Side-chain replacements in a nanobody designed against lysozyme

The target was lysozyme from Cyanobacteriota: MQVSQNCLDLIKKWEGFSLNAYIDPVGIATIGYGSIRYPNGEKVRLGDRISERDAEGYLGFECKKIALEISKLIKVPVNQNQFDALVSFSYVRLVG

The starting nanobody, numbered sequentially rather than by an antibody scheme, was: QVQLVESGGGLVQAGGSLRLSCAASGFTSPPKSMAWYRQAPGKEREWVAAINANTGETKYADSVKGRFTISRDNAKNTVYLQMNSLKPEDTAVYYCYVKAGGEYWGQGTQVTVSA

A model of the two together, with the target as the first chain:
Amino acid sequence: MQVSQNCLDLIKKWEGFSLNAYIDPVGIATIGYGSIRYPNGEKVRLGDRISERDAEGYLGFECKKIALEISKLIKVPVNQNQFDALVSFSYVRLVG
Amino acid sequence: QVQLVESGGGLVQAGGSLRLSCAASGFTSPPKSMAWYRQAPGKEREWVAAINANTGETKYADSVKGRFTISRDNAKNTVYLQMNSLKPEDTAVYYCYVKAGGEYWGQGTQVTVSA
Repeated sequence: MQVSQNCLDLIKKWEGFSLNAYIDPVGIATIGYGSIRYPNGEKVRLGDRISERDAEGYLGFECKKIALEISKLIKVPVNQNQFDALVSFSYVRLVG
Repeated sequence: QVQLVESGGGLVQAGGSLRLSCAASGFTSPPKSMAWYRQAPGKEREWVAAINANTGETKYADSVKGRFTISRDNAKNTVYLQMNSLKPEDTAVYYCYVKAGGEYWGQGTQVTVSA
């Protein structure tokens, strides 16, 4: 099962877009739609700058990773809304 | 409406000190992060220092560590940059930055460090 656009839209609303890296409430450098790592595995650093297009790509990449991990853990059938909630909660908890 | 007002820039001799201030007002969402950036003539804007609006944790670019101190006044929603041991290469327009739902910039204040 894959995340829906509703999941991505919820995360975008919660995190907001940031072109420049900033310090999140727990002290982690954060950029875009709440990204703390780039797809190549490197951490976000203060002073980094990204486009909104790249931020959407990074959000999608991280959500796909989380969706794969959640699929391994699910022991019962879930509907799309339940799956999206699990992924969005996991994403928001990890990045802030 | 969000306003960021910088002050404290000027001309100073190398080795000297300046203190920049940025008064922030009009936010509908609480600030998450406050920072200073700078832009020297002909160069891209670069990050200098940041402070976590909740915990007060600070971080610095390598070029300014040990010389610059970012701080804030919780009661006035004001962020400061204490700049000590200034060098000619610190000459730049310094910009206040706040992340609070959106991203906000001040108009900049000129710092000129003479040899």

Every structure and every statement about binding here comes from computation, not from experiment.

Trial 1. The replacement K59L was made in CDR2 of the starting design, the initial baseline, where Lys59 lay against the target's Ile23 and Leu46. Predicted binding deteriorated sharply versus the baseline. The variant could not be placed reliably on the target. Leucine might seem a natural partner for two aliphatic residues, but lysine's longer, unbranched chain may have reached them more easily while leaving its charge in solvent.

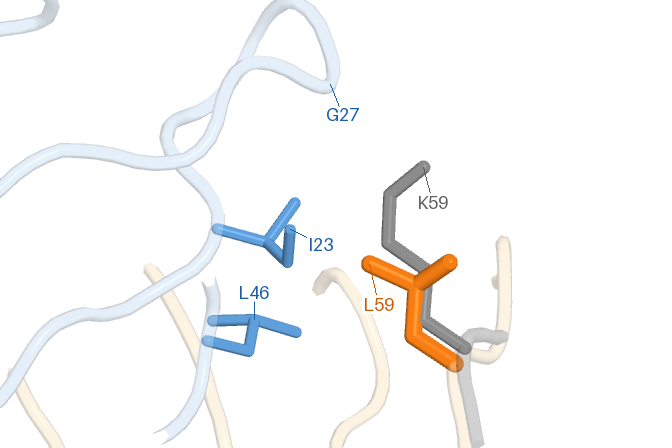
K59L is shown beside target Ile23, Gly27 and Leu46, with the old side chain gray, the new one orange and target residues blue. The close-ups each come from a single predicted structure, whose polar contacts are dashed; only those that persist from model to model count as bonds in the text.

Trial 2. S33L/N52T/K59Y/Y97F involved all three CDRs. Binder Ser33 and Asn52 had hydrogen-bonded to the target backbone from Ile23 to Pro25, Lys59 had touched target Ile23 and Leu46, and Tyr97 had rested on target Asn20. With these replacements, the binder was expected to bind far less tightly. No dependable complex emerged. Lost hydrogen bonds and crowding around target Ile23 were plausible causes, though no single replacement could be blamed.

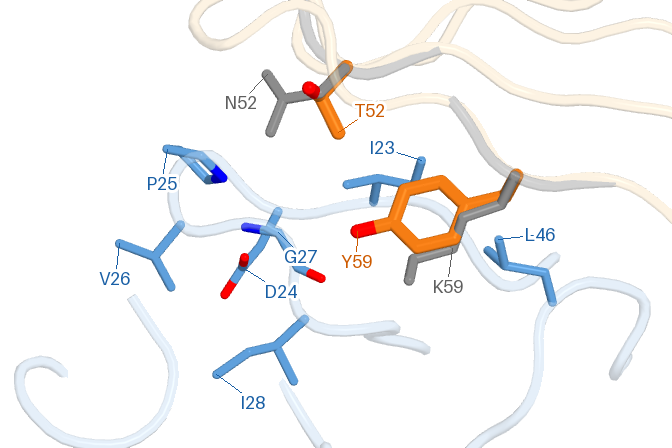
K59Y and N52T are overlaid on the earlier design's pose, near target Ile23, Asp24, Pro25 and Leu46.

Trial 3. S33G/E103R changed Ser33 in CDR1, which sat against target Tyr22 and Ile23, and Glu103 in CDR3, which hydrogen-bonded to target Ser18 and Asn20 and the backbone of Leu19 and Asn20. Carrying this pair, the binder was severely impaired in predicted binding relative to the baseline. Its position on the target became uncertain. Glycine has no hydroxyl, and arginine donates hydrogen bonds where glutamate accepts them, so both polar attachments may have suffered.

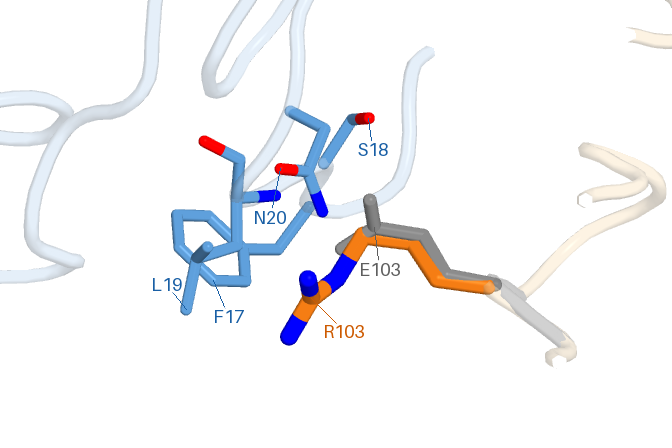
E103R is overlaid on the earlier design's pose, beside target Ser18, Leu19 and Asn20.

Trial 4. G101E put an acidic side chain on a CDR3 glycine that had only grazed target Phe17. For this variant, binding was expected to be stronger than the baseline's, and it became the new baseline. Glu101 made no persistent contact with the target, so the contacts did not explain the gain. Replacing a flexible glycine may have steadied the loop.

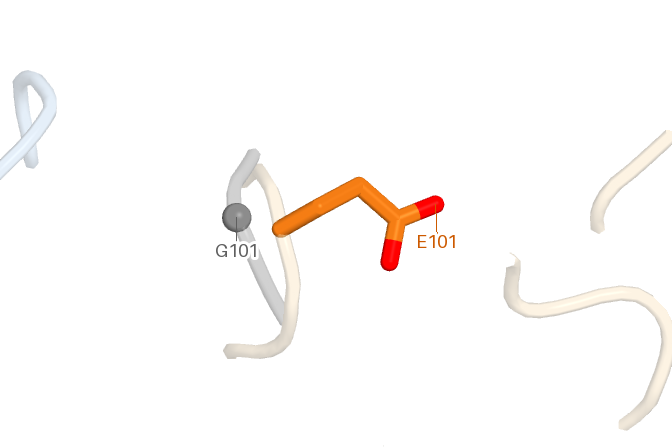
G101E is shown with no target residue near enough to be drawn.

Trial 5. K32N/Y97Q introduced amides at Lys32 in CDR1, which had leaned on target Tyr22, and at Tyr97 in CDR3, which had covered target Asn20. In sum, the prediction was a large setback. The model found no convincing binding mode. Both new side chains offered less nonpolar surface for packing, a possible cause, but their effects could not be separated.

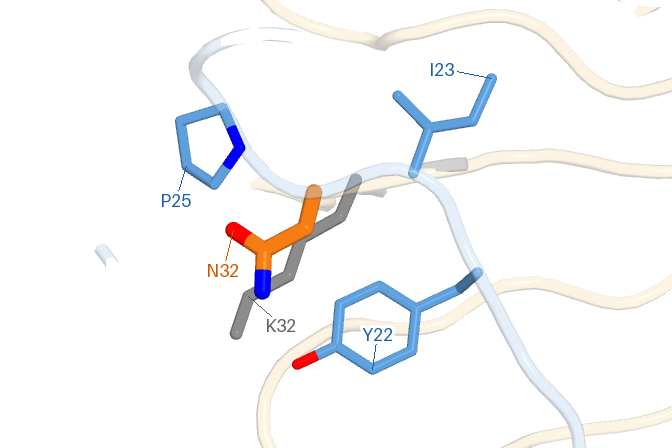
K32N is shown with target Tyr22, Ile23 and Pro25.

Trial 6. N52A/E57Y altered CDR2, where Asn52 had touched target Ile23 and hydrogen-bonded to the backbone of Asp24 and Pro25, while Glu57 had just brushed target Ile23 and Gly27. Predicted binding improved over the baseline, and both replacements were carried forward. Ala52 made only faint contact, but Tyr57 lay against target Val26 and Gly27, and binder Thr55 now met target Pro25 and hydrogen-bonded to its backbone. Binder Lys32 and Ala50 lost their contacts with target Tyr22 and Ile23, respectively. Together, the smaller residue and the new ring probably let CDR2 settle differently against this stretch.

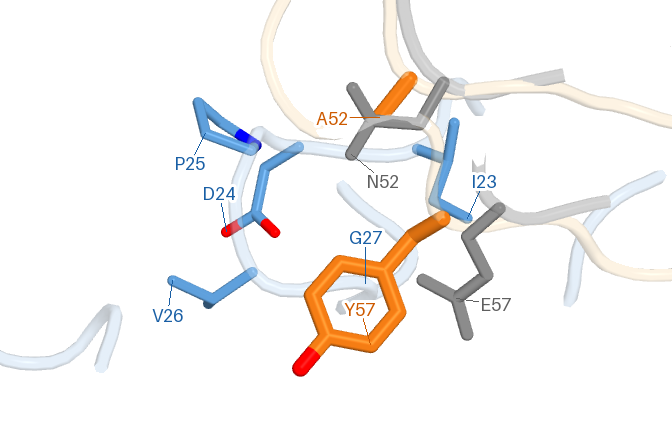
N52A and E57Y are shown along the target segment from Ile23 to Gly27.

Trial 7. Y57K exchanged the ring lying on target Val26 and Gly27 for a flexible, positively charged chain. With Y57K, the binder was expected to bind about as tightly, and the baseline kept tyrosine. Lys57 touched the same target residues and added a hydrogen bond to the Val26 backbone. Its methylenes and amino group apparently made up for the ring, suggesting that aromaticity was not essential here.

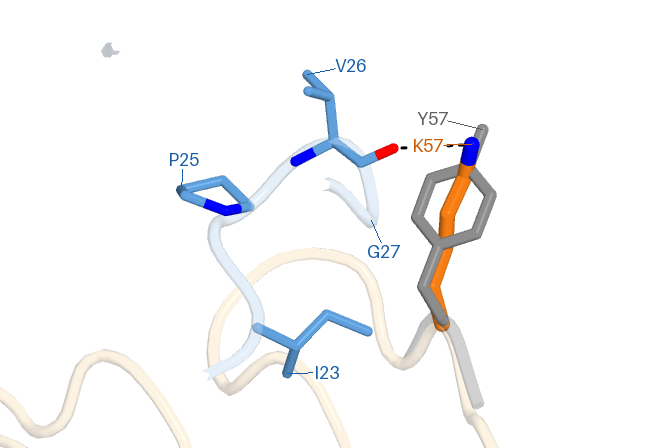
Y57K is shown beside target Pro25, Val26 and Gly27.

Trial 8. S33E/Y57A/E101R/G102R changed Ser33, in contact with target Tyr22 and Ile23, Tyr57, on target Val26 and Gly27, and two CDR3 residues without lasting contacts. Carrying these replacements, the binder was greatly impaired in modelled binding. Glu33 preserved the serine's contacts, Arg101 hydrogen-bonded to the backbone of target Lys13, and Arg102 grazed target Phe17. However, Ala57 no longer held the target, and binder Thr55 lost its packing against target Pro25. Loosening CDR2 may have outweighed the contacts gained elsewhere, although the several charge changes could also have contributed.

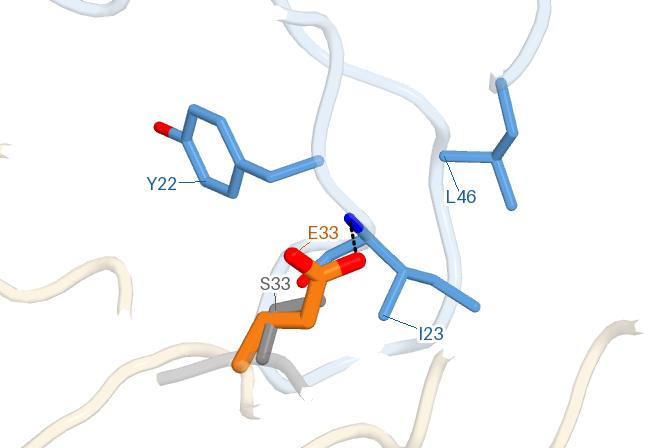
S33E is shown with target Tyr22, Ile23 and Leu46.

Trial 9. S33A/T55P/Y57N/Y97L replaced Ser33 and Thr55, which had hydrogen-bonded to the target backbone at Ile23 and Pro25, along with Tyr57 on target Val26 and Gly27 and Tyr97 on target Asn20. For this variant, binding was expected to be weaker than the baseline's. Ala33 retained only target Tyr22, Pro55 disengaged, and binder Glu103 lost its bond to target Ser18. Leu97 still met target Asn20. Binder Asn57 and Lys99 formed new hydrogen bonds, but these seemingly did not repay the losses.

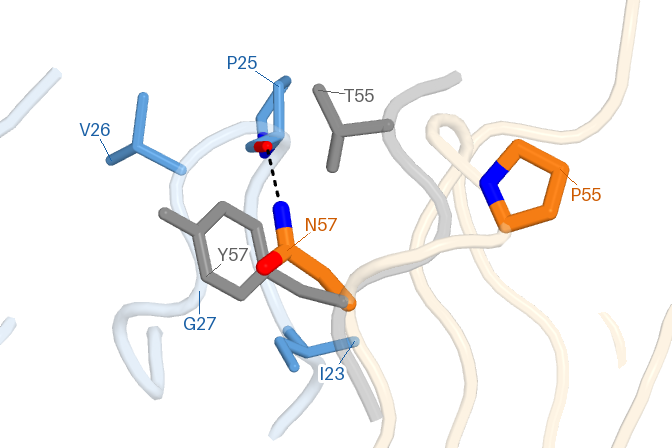
Y57N and T55P are shown near target Pro25, Val26 and Gly27.

Trial 10. A52E lengthened a CDR2 side chain that had only skimmed target Ile23, Asp24 and Pro25. The computed result amounted to a neutral change, and alanine stayed. Glu52 made fuller contact with all three residues. That packing may have been offset by the cost of partly burying a carboxylate near the target's acidic Asp24.

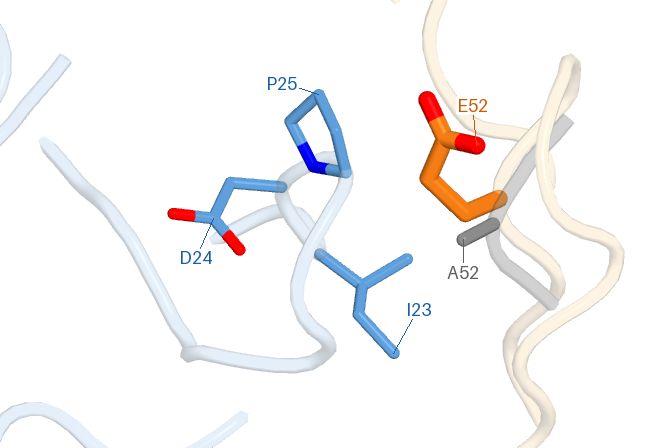
A52E is shown beside target Ile23, Asp24 and Pro25.

Trial 11. S33R/Y57R placed arginines at Ser33, which had bonded to the backbone of target Ile23, and Tyr57, which had covered target Val26 and Gly27. Predicted binding fell far below the baseline's. No trustworthy pose was obtained. Since position 57 had tolerated lysine, the likelier problem was a bulky arginine in the space serine had occupied, though neither replacement was tested alone.

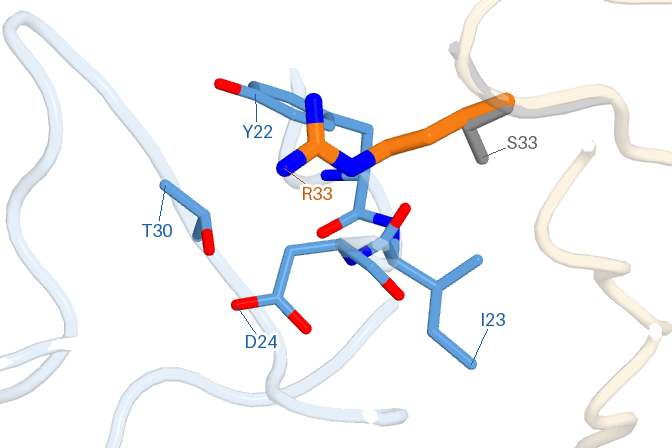
S33R is overlaid on the earlier design's pose, near target Tyr22, Ile23 and Asp24.

Trial 12. E103S shortened the CDR3 glutamate that hydrogen-bonded along the target loop from Ser18 to Asn20. With this replacement alone, the binder was expected to bind much less tightly. Ser103 made only glancing contact with target Phe17 and Ser18, and the hydrogen bonds were gone. A carboxylate can accept bonds from several donors at once, and serine presumably lacked both that capacity and the reach.

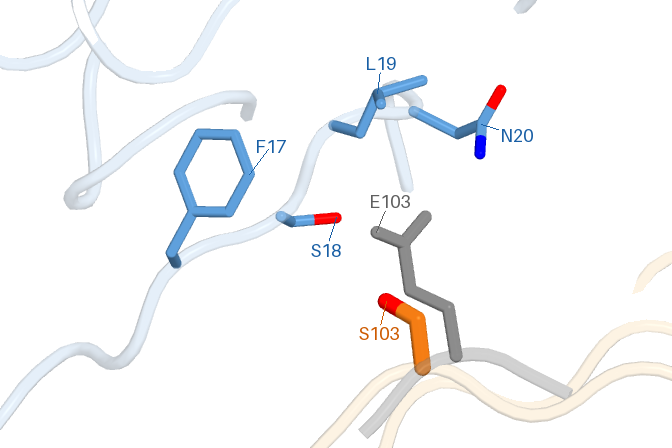
E103S is shown against the target loop from Phe17 to Asn20.

Trial 13. A53L/N54S/Y97F/G102R changed three binder residues with no stable target contact and removed the hydroxyl from Tyr97, which rested on target Asn20. Carrying this set, the binder was improved in predicted binding and became the baseline. Phe97 kept the contact with Asn20, Ser54 and Arg102 brushed target Pro25 and Phe17, respectively, and Leu53 found no steady partner. Elsewhere, binder Ala50 regained target Ile23, Ala52 settled on target Pro25, and Lys99 bonded to the backbone of target Glu15, while binder Ser33 and Glu103 each shed some packing. The gain may have come from a reseating of the interface, which could not be credited to any one replacement.

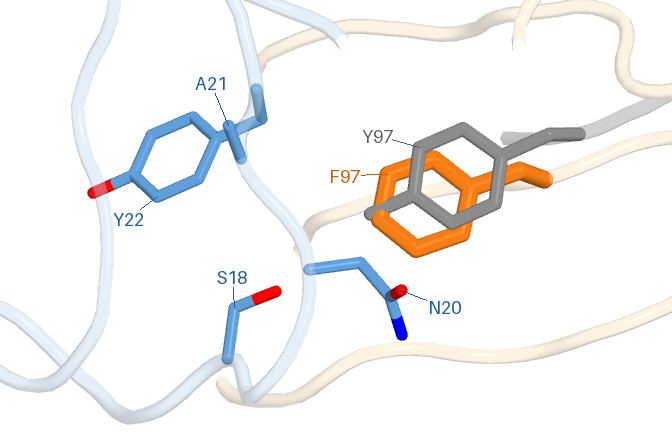
Y97F is shown with target Ser18, Asn20, Ala21 and Tyr22.

Trial 14. S33I replaced only the serine that touched target Ile23 and hydrogen-bonded to its backbone. For this variant, expected binding was far weaker than the baseline's. The binder no longer adopted a well-defined pose. Isoleucine's side chain cannot make that bond, and its branch close to the main chain probably crowded the target. Size alone seemed an incomplete explanation, since glutamate had kept the local contacts in trial 8.

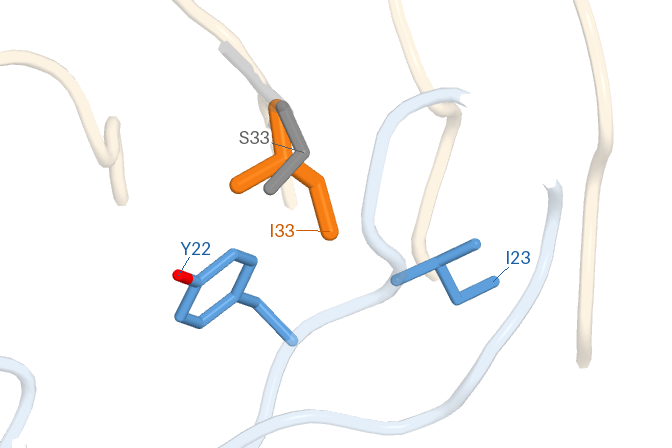
S33I is shown beside target Tyr22 and Ile23.

Trial 15. S54N/Y57H/F97M/E103T altered Ser54, lightly touching target Pro25, and Tyr57, by now spanning target Pro25 to Gly27, together with Phe97 on target Asn20 and Glu103 on the target's Ser18 to Asn20 loop. Overall, this was a major predicted setback. The complex was too uncertain for its contacts to be read. Given E103S, losing the glutamate could have been enough, so little could be concluded about the other replacements.

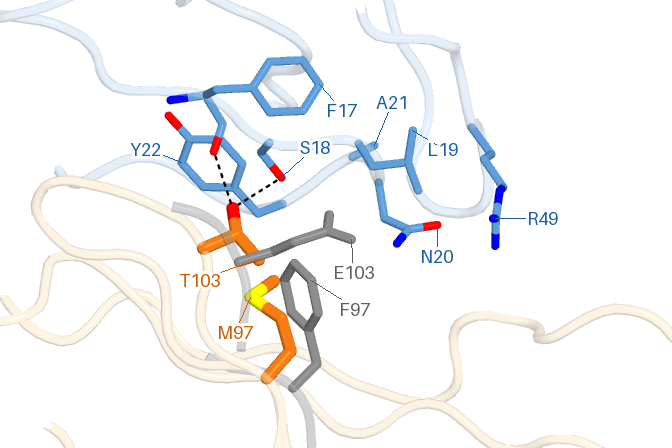
E103T and F97M are shown near target Ser18, Leu19, Asn20 and Tyr22.

Trial 16. R102K swapped one basic residue for another at a CDR3 position in marginal contact with target Phe17. Predicted binding held steady versus the baseline, which retained arginine. Lys102 touched Phe17 just as lightly, consistent with a peripheral role. A close approach of like charges, between binder framework Arg45 and target Arg49, disappeared without evident benefit.

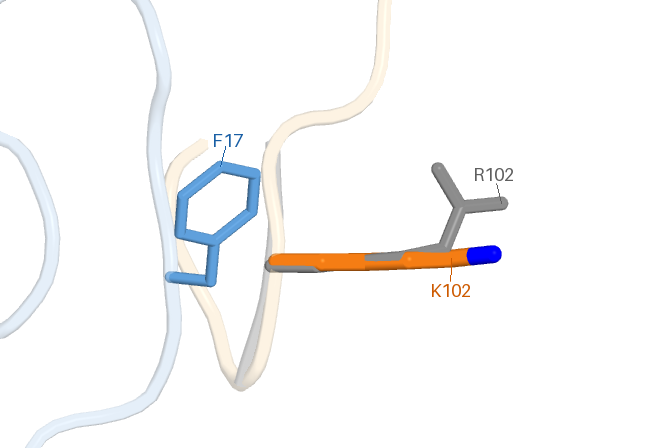
R102K is shown beside target Phe17.

Trial 17. S54A removed the hydroxyl from a CDR2 serine that scarcely reached target Pro25. With S54A, the binder was expected to bind about as tightly, and the baseline was left as it was. Ala54 had no lasting target contact, suggesting that the serine's light touch had contributed little.

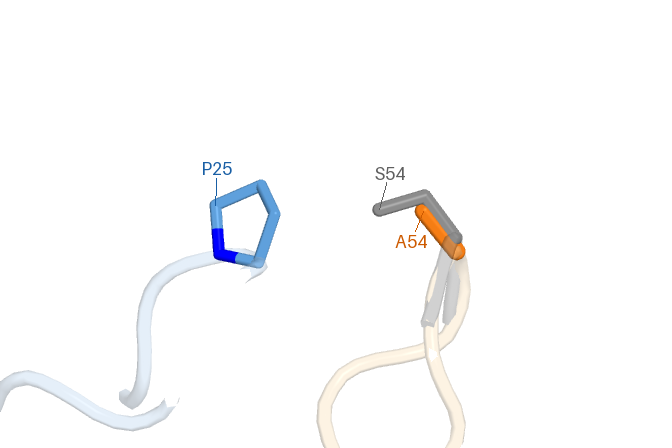
S54A is shown near target Pro25.

The best design came from trial 13 and carried N52A/A53L/N54S/E57Y/Y97F/G101E/G102R. It was predicted to bind far better than the starting nanobody, with a confidently modelled interface. Its sequence was: QVQLVESGGGLVQAGGSLRLSCAASGFTSPPKSMAWYRQAPGKEREWVAAIALSTGYTKYADSVKGRFTISRDNAKNTVYLQMNSLKPEDTAVYYCFVKAEREYWGQGTQVTVSA

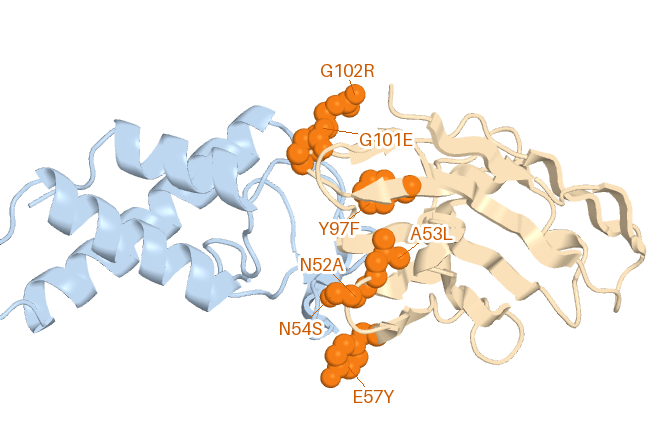
The whole final complex is shown with the target pale blue, the binder pale orange and the side chains that differ from the start as orange spheres.

The predictions favored a binder that followed the target from Glu15 to Gly27, combining hydrogen bonds to its backbone with close packing. Single replacements gave the clearest support to three binder residues: Glu103, a carboxylate reaching the target's Ser18 to Asn20 loop; Ser33, a small polar side chain bonding to target Ile23; and Lys59, a long, flexible chain across target Ile23 and Leu46. Binder Trp47, on target Leu46 and Gly47, and Lys99, on target Ser18 and Tyr22, also lined the interface but were never varied.

Around target Pro25 to Gly27, the favored binder arrangement combined alanine at 52 (glutamate did about as well), a hydrogen-bonding Thr55, and tyrosine or lysine at 57. In CDR3, the leading designs kept an aromatic ring at 97, and glutamate was preferred to glycine at 101, whose backbone bonded to that of target Phe17 in the final model. Binder positions 54 and 102 tolerated conservative replacements. The predictions argued against shortening Glu103, putting leucine at 59 or a bulky residue at 33 and, less certainly because those replacements came in groups, stripping away the packing at 55 and 57.